# Side-chain swaps in a minibinder against an ArpU family regulator

The target is an ArpU family encoded transcriptional regulator, or possibly one domain of it.

Target sequence: MTKKLLTTAKHAERVLKNYRNFLKVAHLSDKPFSVHGQMLAEEIDRVIEELPGLEKAILVNQYQTRPKERQNRQQFCLDYDISAEDYNQLRNQALVNFAREYLGGVLLTMG

Starting binder sequence: SEEREEQLENVFEDIEELIEKYKKAGKEEAVKELEKLREEAEKLKEQADDDDENWLKIAAAITEIIFQIIQIIARYGRQ

In silico complex, binder last:
């Protein structure tokens, strides 16, 4: 995986780590924060929904699912019958694919 | 918590990376906007603690900073 793709995956993950916060902010009554939180979260929802099956499942589990309900990598791999190596490769692919679509590819130009 | 501190540090690092990129590209207005966001992020780091109610206010401010970073990239980032 190239240095550019690793940087892209890093920026995608950093945005995705805020998903639960964007949702919480979206439910605040204070504009514009609630509107901006909603916009950021809704675009995450849209892009993840369009990903291929396992890529989507990985990102949903890691970033969208509530922390207490998330499966760790070992449990996820058992449930989906994939290796840890396949998980890591698919996760990196999912992060890059997310960044290509999110907000028209804005994350591709950060690094 | 570690996660909360990491989120603040990640925002700060992203701002620093963009400041460096836009300085090299000669985009002075983008740099000025990002330096303002950096100052806001620094204030949040000083105010951050693990109190859940205070953290929600910090999270709203972080969300706004992330939104503004994205707007700056959209405006100046086609390089």
């Amino acid at each position: 995986m190239t240095k550019k793709l690793l940087t892209t995956a890093k920026h995608a993950e950093r945005v995705l780590k805020n998903y639960r916060n964007f949702l919480k902010v979206a439910h605040l009554s204070d504009k514009p924060f609630s509107v901006h939180g909603q916009m950021l979260a809704e675009e995450i929802d849209r892009v993840i929904e369009e990903l291929p099956g396992l890529e989507k499942a990985i990102l949903v589990n890691q970033y969208q699912t509530r922390p207490k309900e998330r499966q760790n990598r070992q449990q996820f791999c058992l449930d989906y019958d994939i290796s840890a190596e396949d998980y890591n490769q698919l996760r990196n692919q999912a992060l890059v694919n997310f960044a290509r679509e999110y907000l028209g590819g804005v994350l591709l130009t950060m690094g | 918590s570690e996660e909360r501190e990491e989120q603040l540090e990640n925002v700060f690092e992203d701002i620093e990376e963009l400041i460096e990129k836009y300085k090299k590209a000669g985009k002075e207005e983008a740099v000025k906007e990002l330096e303002k966001l950096r100052e806001e992020a620094e204030k949040l780091k000083e105010q951050a603690d693990d109190d859940d109610e205070n953290w929600l206010k910090i999270a709203a401010a972080i969300t706004e900073i992330i939104f503004q970073i994205i707007q700056i990239i959209a405006r100046y980032g086609r390089q």

All structures and outcomes here are model predictions, and none has been measured in an experiment.

## Helix 1, helix 3 and the C-terminal tail

The first candidate puts glycine in place of the binder's Asn10, a helix 1 residue that hydrogen-bonds to the target's Arg14 and lies against it. The swap is predicted to be advantageous and becomes the current lead. Gly10 only grazes that arginine, while the binder's Glu3 gains a salt bridge to target Arg70 and its Gln7 a hydrogen bond to the backbone of target Lys17. Removing the side chain may let the helix settle more comfortably.

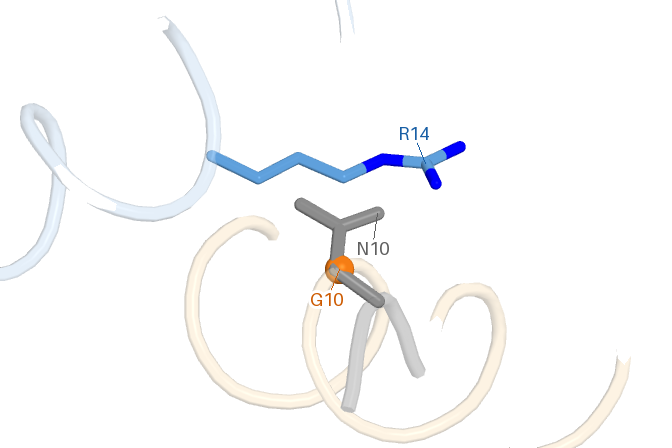
Glycine in place of Asn10 beside target Arg14, with the old side chain gray, the new one orange and target residues blue. Throughout, dashed lines are the polar contacts of just the one model drawn; some don't hold up in repeat predictions, and the text doesn't count them.

Next comes tyrosine in place of the binder's Ala61, which sits in helix 3 without any lasting target contact. This scores far below the current lead. The tyrosine finds no partner either, and the binder loses both Glu3's salt bridge and Trp55's hydrogen bond to target Asn21. The large ring may disturb the binder's own fold.

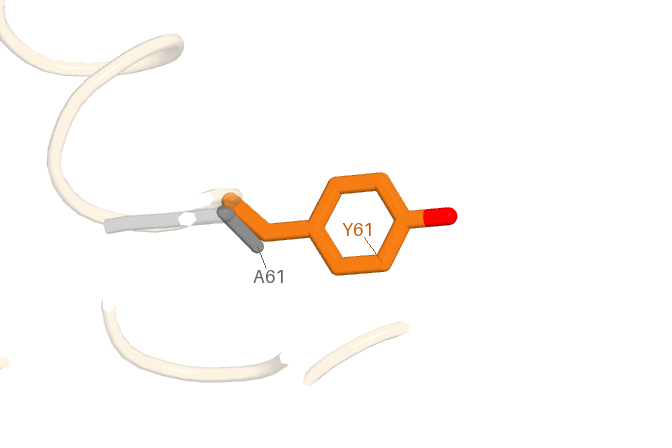
Tyrosine in place of Ala61, with no target residue near enough to draw.

In the binder's tail, Arg78 hydrogen-bonds to the backbone of target Gly104. Leucine in place of Arg78 is predicted to weaken binding greatly. It rests against target Thr109 but cannot donate a side-chain hydrogen bond, and Trp55's bond also disappears. This loop of the target may favor a long, polar partner.

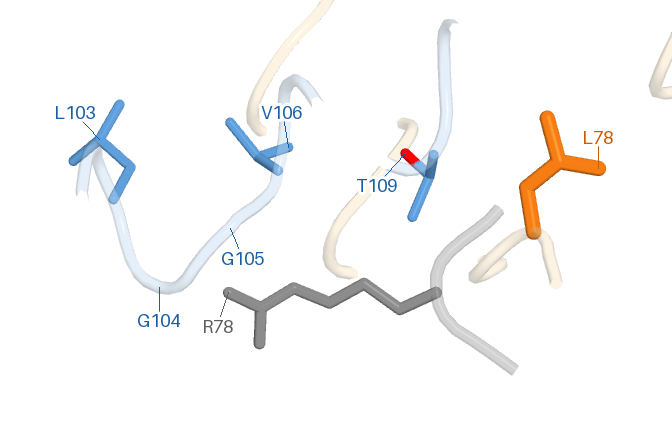
Leucine in place of Arg78, near target Gly104, Val106 and Thr109.

Another candidate has leucine in place of the binder's Ile66, which nestles against target Asn18 and Phe22 from helix 3. The modelled interface deteriorates sharply. Leucine touches the same residues, yet the binder's Glu3 and Trp55 lose their polar links. Moving the side chain's branch point plausibly shifts how the whole binder sits.

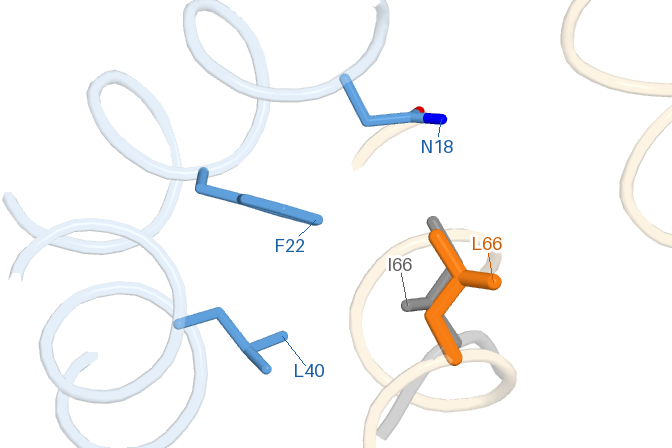
Leucine in place of Ile66, with target Asn18, Phe22 and Leu40.

Two binder swaps then come together: arginine in place of Lys21 and tyrosine in place of Arg78. The old residues hydrogen-bond to the target backbone at Thr109 and Gly104, respectively. The pair scores far below the current lead. No reliable binding arrangement emerges, so new contacts cannot be read, and neither swap can be singled out.

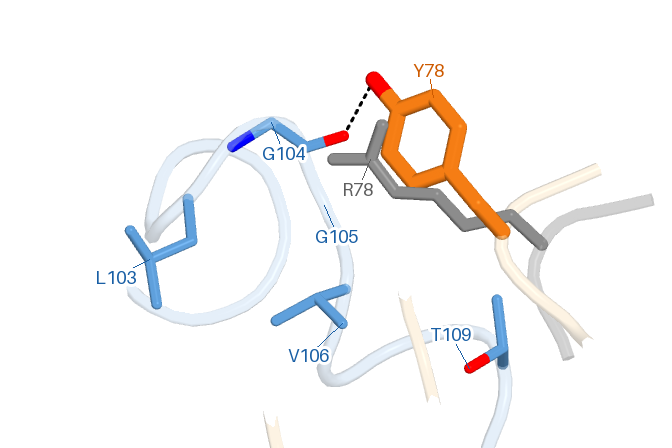
Tyrosine in place of Arg78, with the target stretch from Leu103 to Val106 and Thr109.

Back on helix 3, tyrosine is tried in place of the binder's Phe67, whose ring lies against target His36 and Met39. This is predicted to strengthen binding, and Tyr67 joins Gly10 in the current lead. The ring keeps both partners, and the binder's Asp14 now lies against target Arg14. A hydroxyl may suit this partly polar patch, although no new hydrogen bond appears to explain the gain.

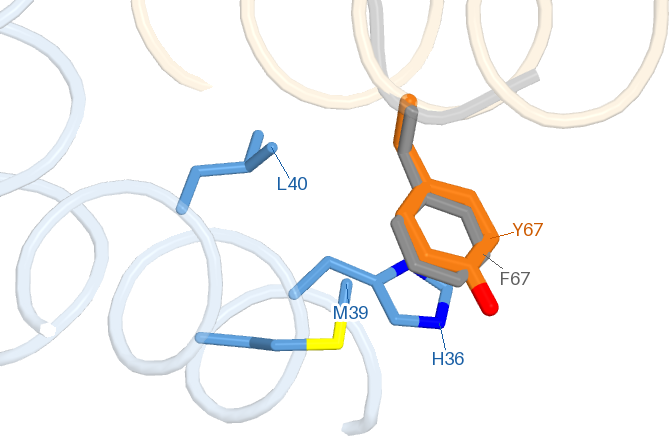
Tyrosine in place of Phe67, with target His36, Met39 and Leu40.

## Helix 1 along the target's Arg14 and C-terminus

Methionine in place of the binder's Lys21 removes the amine that hydrogen-bonds to the backbone of target Thr109. The candidate scores below the current lead. Methionine still reaches the threonine, but only with nonpolar contact, which probably fails to repay the lost bond.

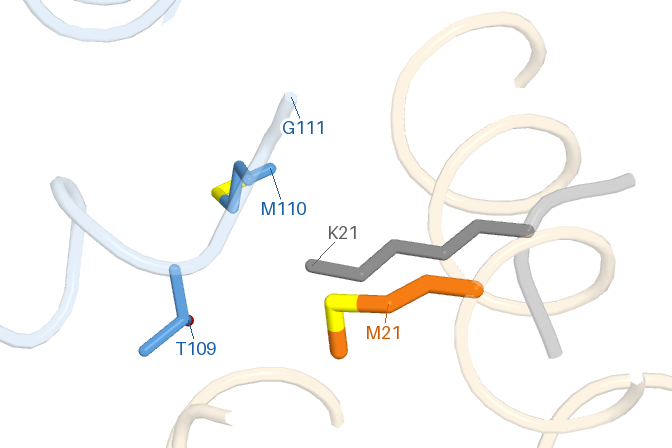
Methionine in place of Lys21, near target Thr109, Met110 and Gly111.

The binder's Val11 has no consistent contact with the target. Serine in place of Val11 is predicted to be very damaging. It gains a hydrogen bond to target Asn18, but the binder's Glu6, Gln7 and Glu17 lose contacts with target Lys17, Asn18 and His11, respectively. Valine likely provides hydrophobic support for helix 1 that a small polar residue cannot.

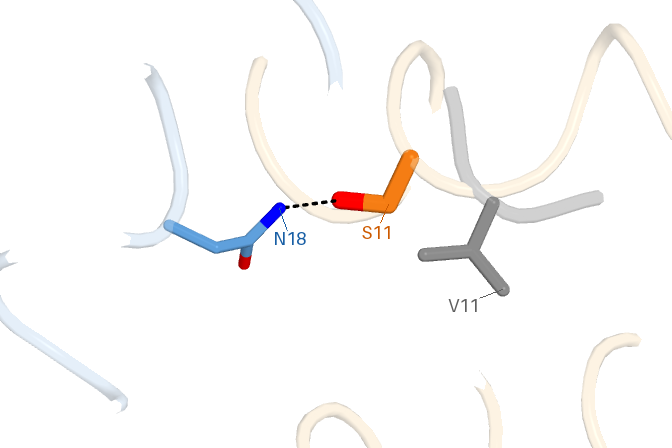
Serine in place of Val11, beside target Asn18.

With glutamine in place of the binder's Gly10, a side chain returns to a position that only brushes target Arg14. The modelled interface deteriorates. Gln10 lies against the arginine, while the binder's Glu13 and Asp14 stop doing so. As with the original asparagine, the side chain seems to get in the way.

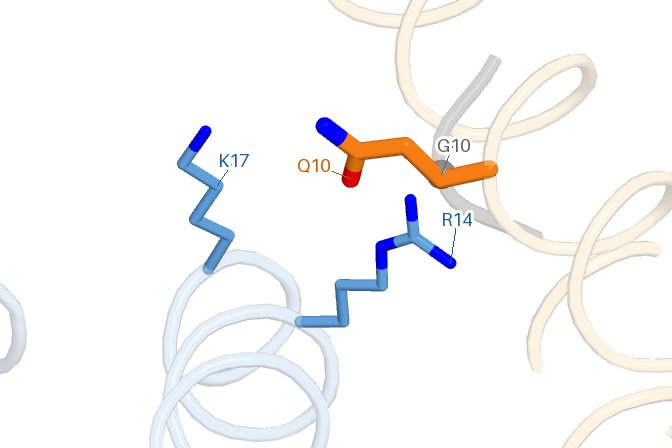
Glutamine in place of Gly10, with target Arg14 and Lys17.

The next candidate carries glutamate in place of the binder's Asp14 and lysine in place of its Glu17. Asp14 forms a salt bridge with target Arg14 and touches Met110, while Glu17 pairs with target Lys10 and Arg14 and hydrogen-bonds to His11. Predicted binding is much weaker. Glu14 keeps the aspartate's contacts and adds a bond to His11, but the new lysine brings positive charge up to the target's Lys10 and Arg14. Repulsion is a likely cause, though the swaps are not tested separately.

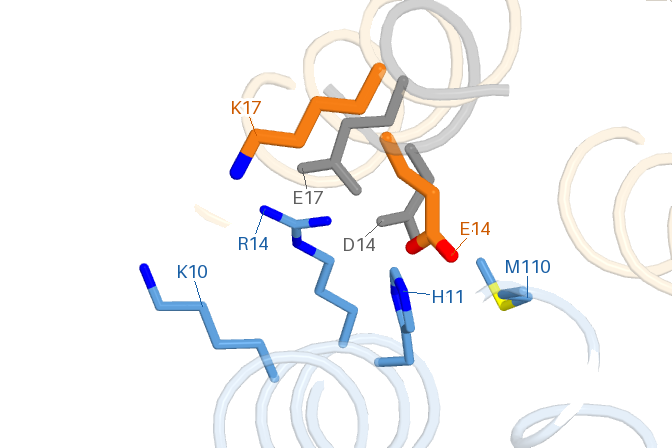
Glutamate in place of Asp14 and lysine in place of Glu17, with target Lys10, His11, Arg14 and Met110.

Another pairing puts methionine in place of the same Asp14, the partner of target Arg14, and valine in place of the binder's Ile73, which meets target Val106 and Met110 from helix 3. The modelled interface improves, and both swaps enter the current lead. Met14 gives up the salt bridge and lies along target His11 and Arg14, while Val73 keeps isoleucine's partners. The binder's Lys21 shifts from target Thr109 to touch Met110 and bond to the Gly111 backbone. Closer nonpolar packing may be responsible, but this candidate cannot divide the credit.

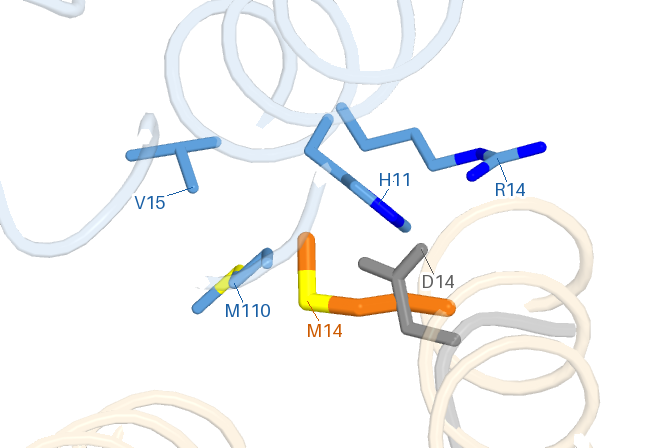
Methionine in place of Asp14, with target His11, Arg14, Val15 and Met110.

## The binder's N-terminus and the target's histidines

Near the start of helix 1, the binder's Arg4 sits close to another positive charge, target Lys24. Tyrosine in place of Arg4 scores below the current lead. The ring just skims target Asn21, the binder's Trp55 trades its hydrogen bond for contact with Lys24, and Glu3's salt bridge goes. Those losses apparently outweigh any relief from repulsion.

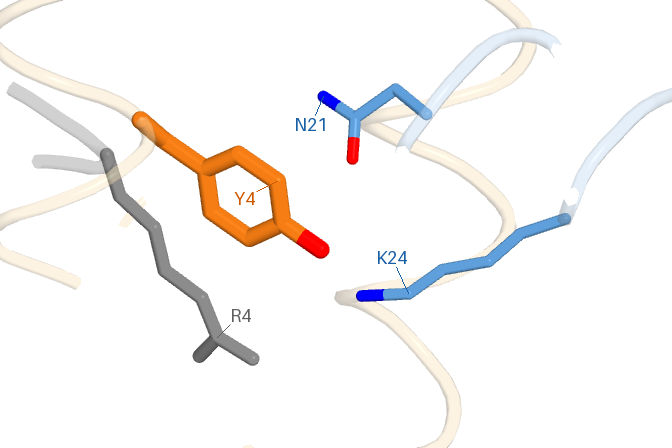
Tyrosine in place of Arg4, near target Asn21 and Lys24.

Arginine in place of the binder's Gln7 is combined with lysine in place of its Glu13. Gln7 touches target Asn18 and hydrogen-bonds to Asn21 and the Lys17 backbone, while Glu13 forms a salt bridge with target Arg14. Together they are predicted to weaken binding. Arg7 keeps the backbone bond but loses the one to Asn21, and Lys13 lies against Arg14 with no salt bridge. Added positive charge probably suits this basic surface poorly, though either swap could be responsible.

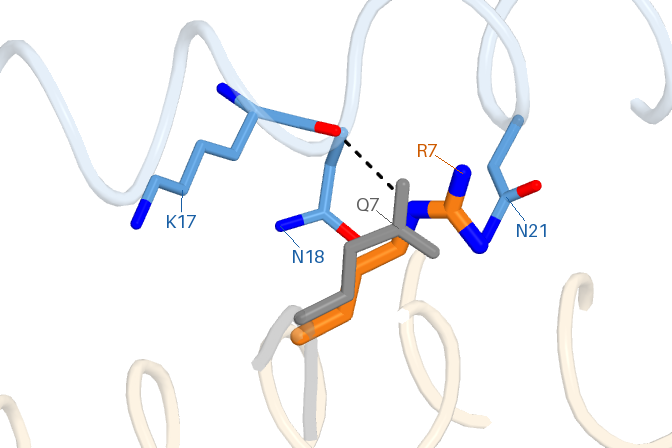
Arginine in place of Gln7, with target Lys17, Asn18 and Asn21.

A further candidate has asparagine in place of the binder's Glu17, which touches target His11 and pairs with Arg14, and arginine in place of its Tyr67, which lies against target His36 and Met39. It scores far below the current lead. Each new residue hydrogen-bonds to its neighboring histidine, but the salt bridge and the aromatic ring are gone, as is binder Lys21's bond to target Gly111. The new bonds seem poor compensation, and the swaps' separate effects are unknown.

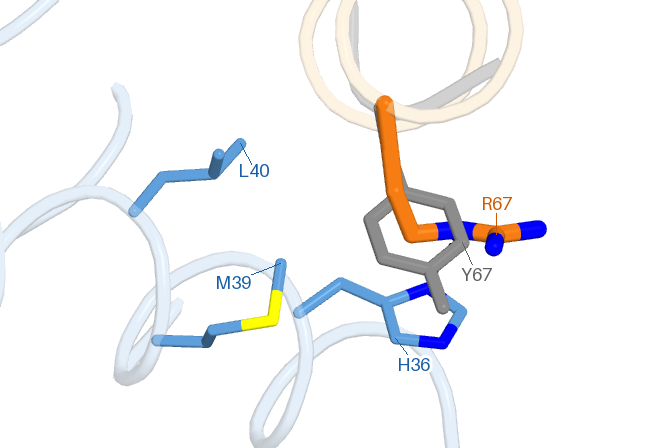
Arginine in place of Tyr67, with target His36, Met39 and Leu40.

Aspartate in place of the binder's Met14, which rests along target His11 and Arg14, restores the starting residue while keeping Val73. The reversal is predicted to be damaging. The salt bridge to Arg14 returns, but position 14 and the binder's Glu17 both lose their packing against His11, and its Lys21 moves back to target Thr109. This isolates methionine as beneficial, probably because covering His11 is worth more than another charge pair.

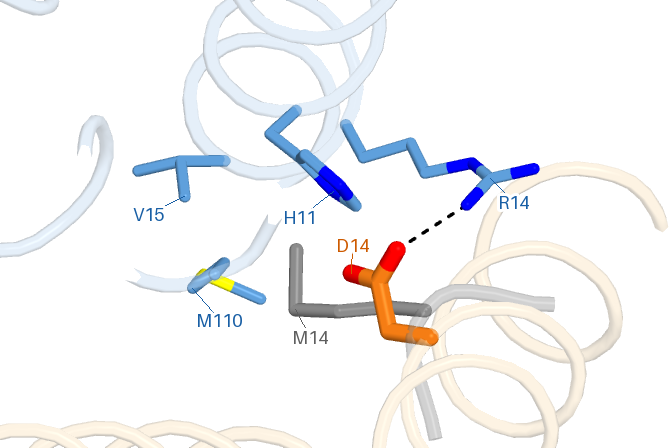
Aspartate in place of Met14, with target His11, Arg14, Val15 and Met110.

## Around the edges of the interface

Tryptophan in place of the binder's Glu3 comes with serine in place of its Ala60. Glu3 forms the salt bridge to target Arg70, and Ala60 lightly touches target Val25. The modelled interface deteriorates severely. Trp3 hardly reaches target Asn21, Ser60 only grazes target Val25 and Leu28, and binder Trp55 loses its hydrogen bond. The missing salt bridge, a hydroxyl beside hydrophobic residues, or both could account for this.

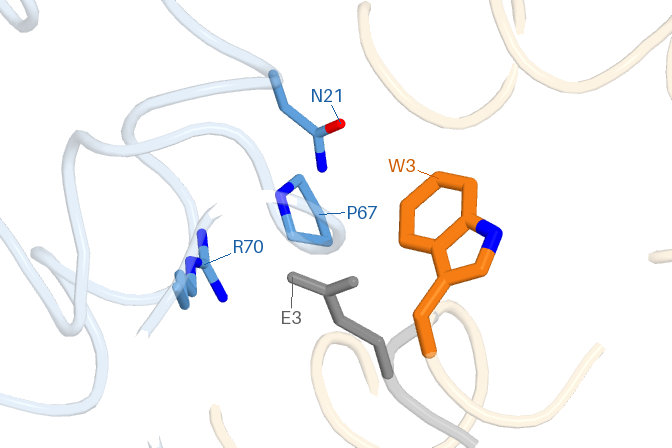
Tryptophan in place of Glu3, with target Asn21, Pro67 and Arg70.

On helix 3, the binder's Ala74 makes only glancing contact with target Val106. Serine in place of Ala74 is predicted to be tolerated, scoring about level with the current lead, which keeps alanine. The contact stays just as faint, so either small residue seems to fit.

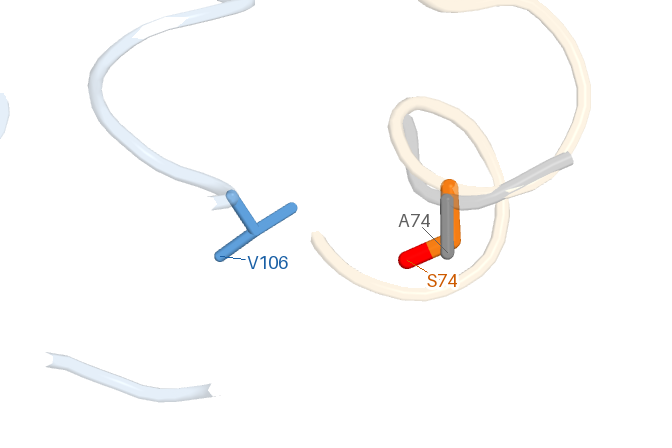
Serine in place of Ala74, beside target Val106.

Helix 1 then receives aspartate in place of the binder's Gly10, which brushes target Arg14, and glutamine in place of its Ala25, which has no regular target partner. The pair scores below the current lead. Asp10 lies against Arg14 and gains a salt bridge to target Lys17, Gln25 stays out of contact, and binder Trp55 loses its bond. This fits crowding at position 10, although Gln25 may contribute.

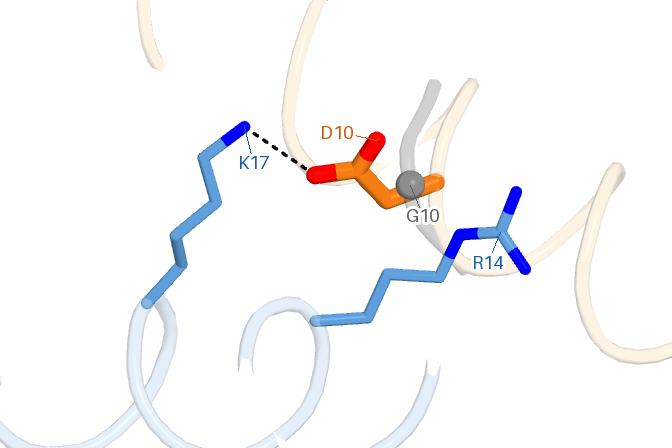
Aspartate in place of Gly10, with target Arg14 and Lys17.

Glutamine in place of the binder's Glu64 removes the charge from a helix 3 residue that touches target Phe33 and hydrogen-bonds to His36. Predicted binding is essentially unchanged, and the current lead retains glutamate. Gln64 keeps both contacts, suggesting that shape and hydrogen bonding matter more here than charge.

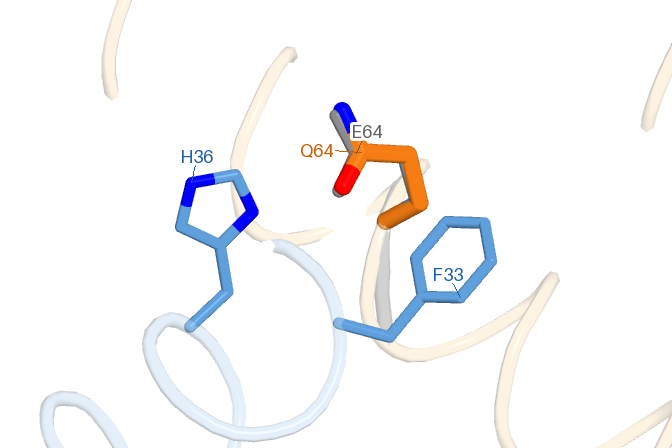
Glutamine in place of Glu64, with target Phe33 and His36.

## What the target wants from a binder

The best design carries Gly10, Met14, Tyr67 and Val73. It scores far above the start, and its interface is predicted with confidence.

Final binder sequence: SEEREEQLEGVFEMIEELIEKYKKAGKEEAVKELEKLREEAEKLKEQADDDDENWLKIAAAITEIIYQIIQIVARYGRQ

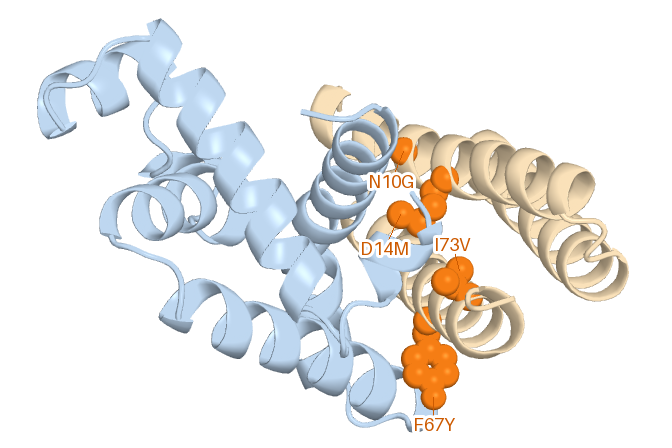
The whole final complex, with the target pale blue, the binder pale orange and side chains that differ from the start as orange spheres.

On helix 3, the predictions favor a closely fitted, largely hydrophobic face: isoleucine rather than leucine at binder position 66 against target Asn18 and Phe22, and tyrosine at 67 against target His36 and Met39. The binder's Ile70 and Val73 cover the area around target Val106, and its Leu56 and Thr63 meet target Leu28, Phe22 and Val25, though none of these is varied alone. Position 64 accepts glutamate or glutamine, and position 74 alanine or serine.

On helix 1, the predictions favor glycine at binder position 10 and methionine at 14, leaving room for target Arg14 and covering His11. They also support keeping acidic residues at binder positions 3, 13 and 17 opposite the target's arginines, although that evidence comes from paired swaps. Near the target's C-terminus, the binder's Lys21 and Arg78 fare better than the nonpolar replacements tried.

The predictions argue against adding positive charge near target Lys10, Arg14 and Lys17, and against putting bulk at the binder's Ala61 or a small polar residue at its Val11, even though neither position steadily touches the target. A new hydrogen bond or salt bridge is not enough by itself, since several candidates gain one, lose neighboring contacts and score lower.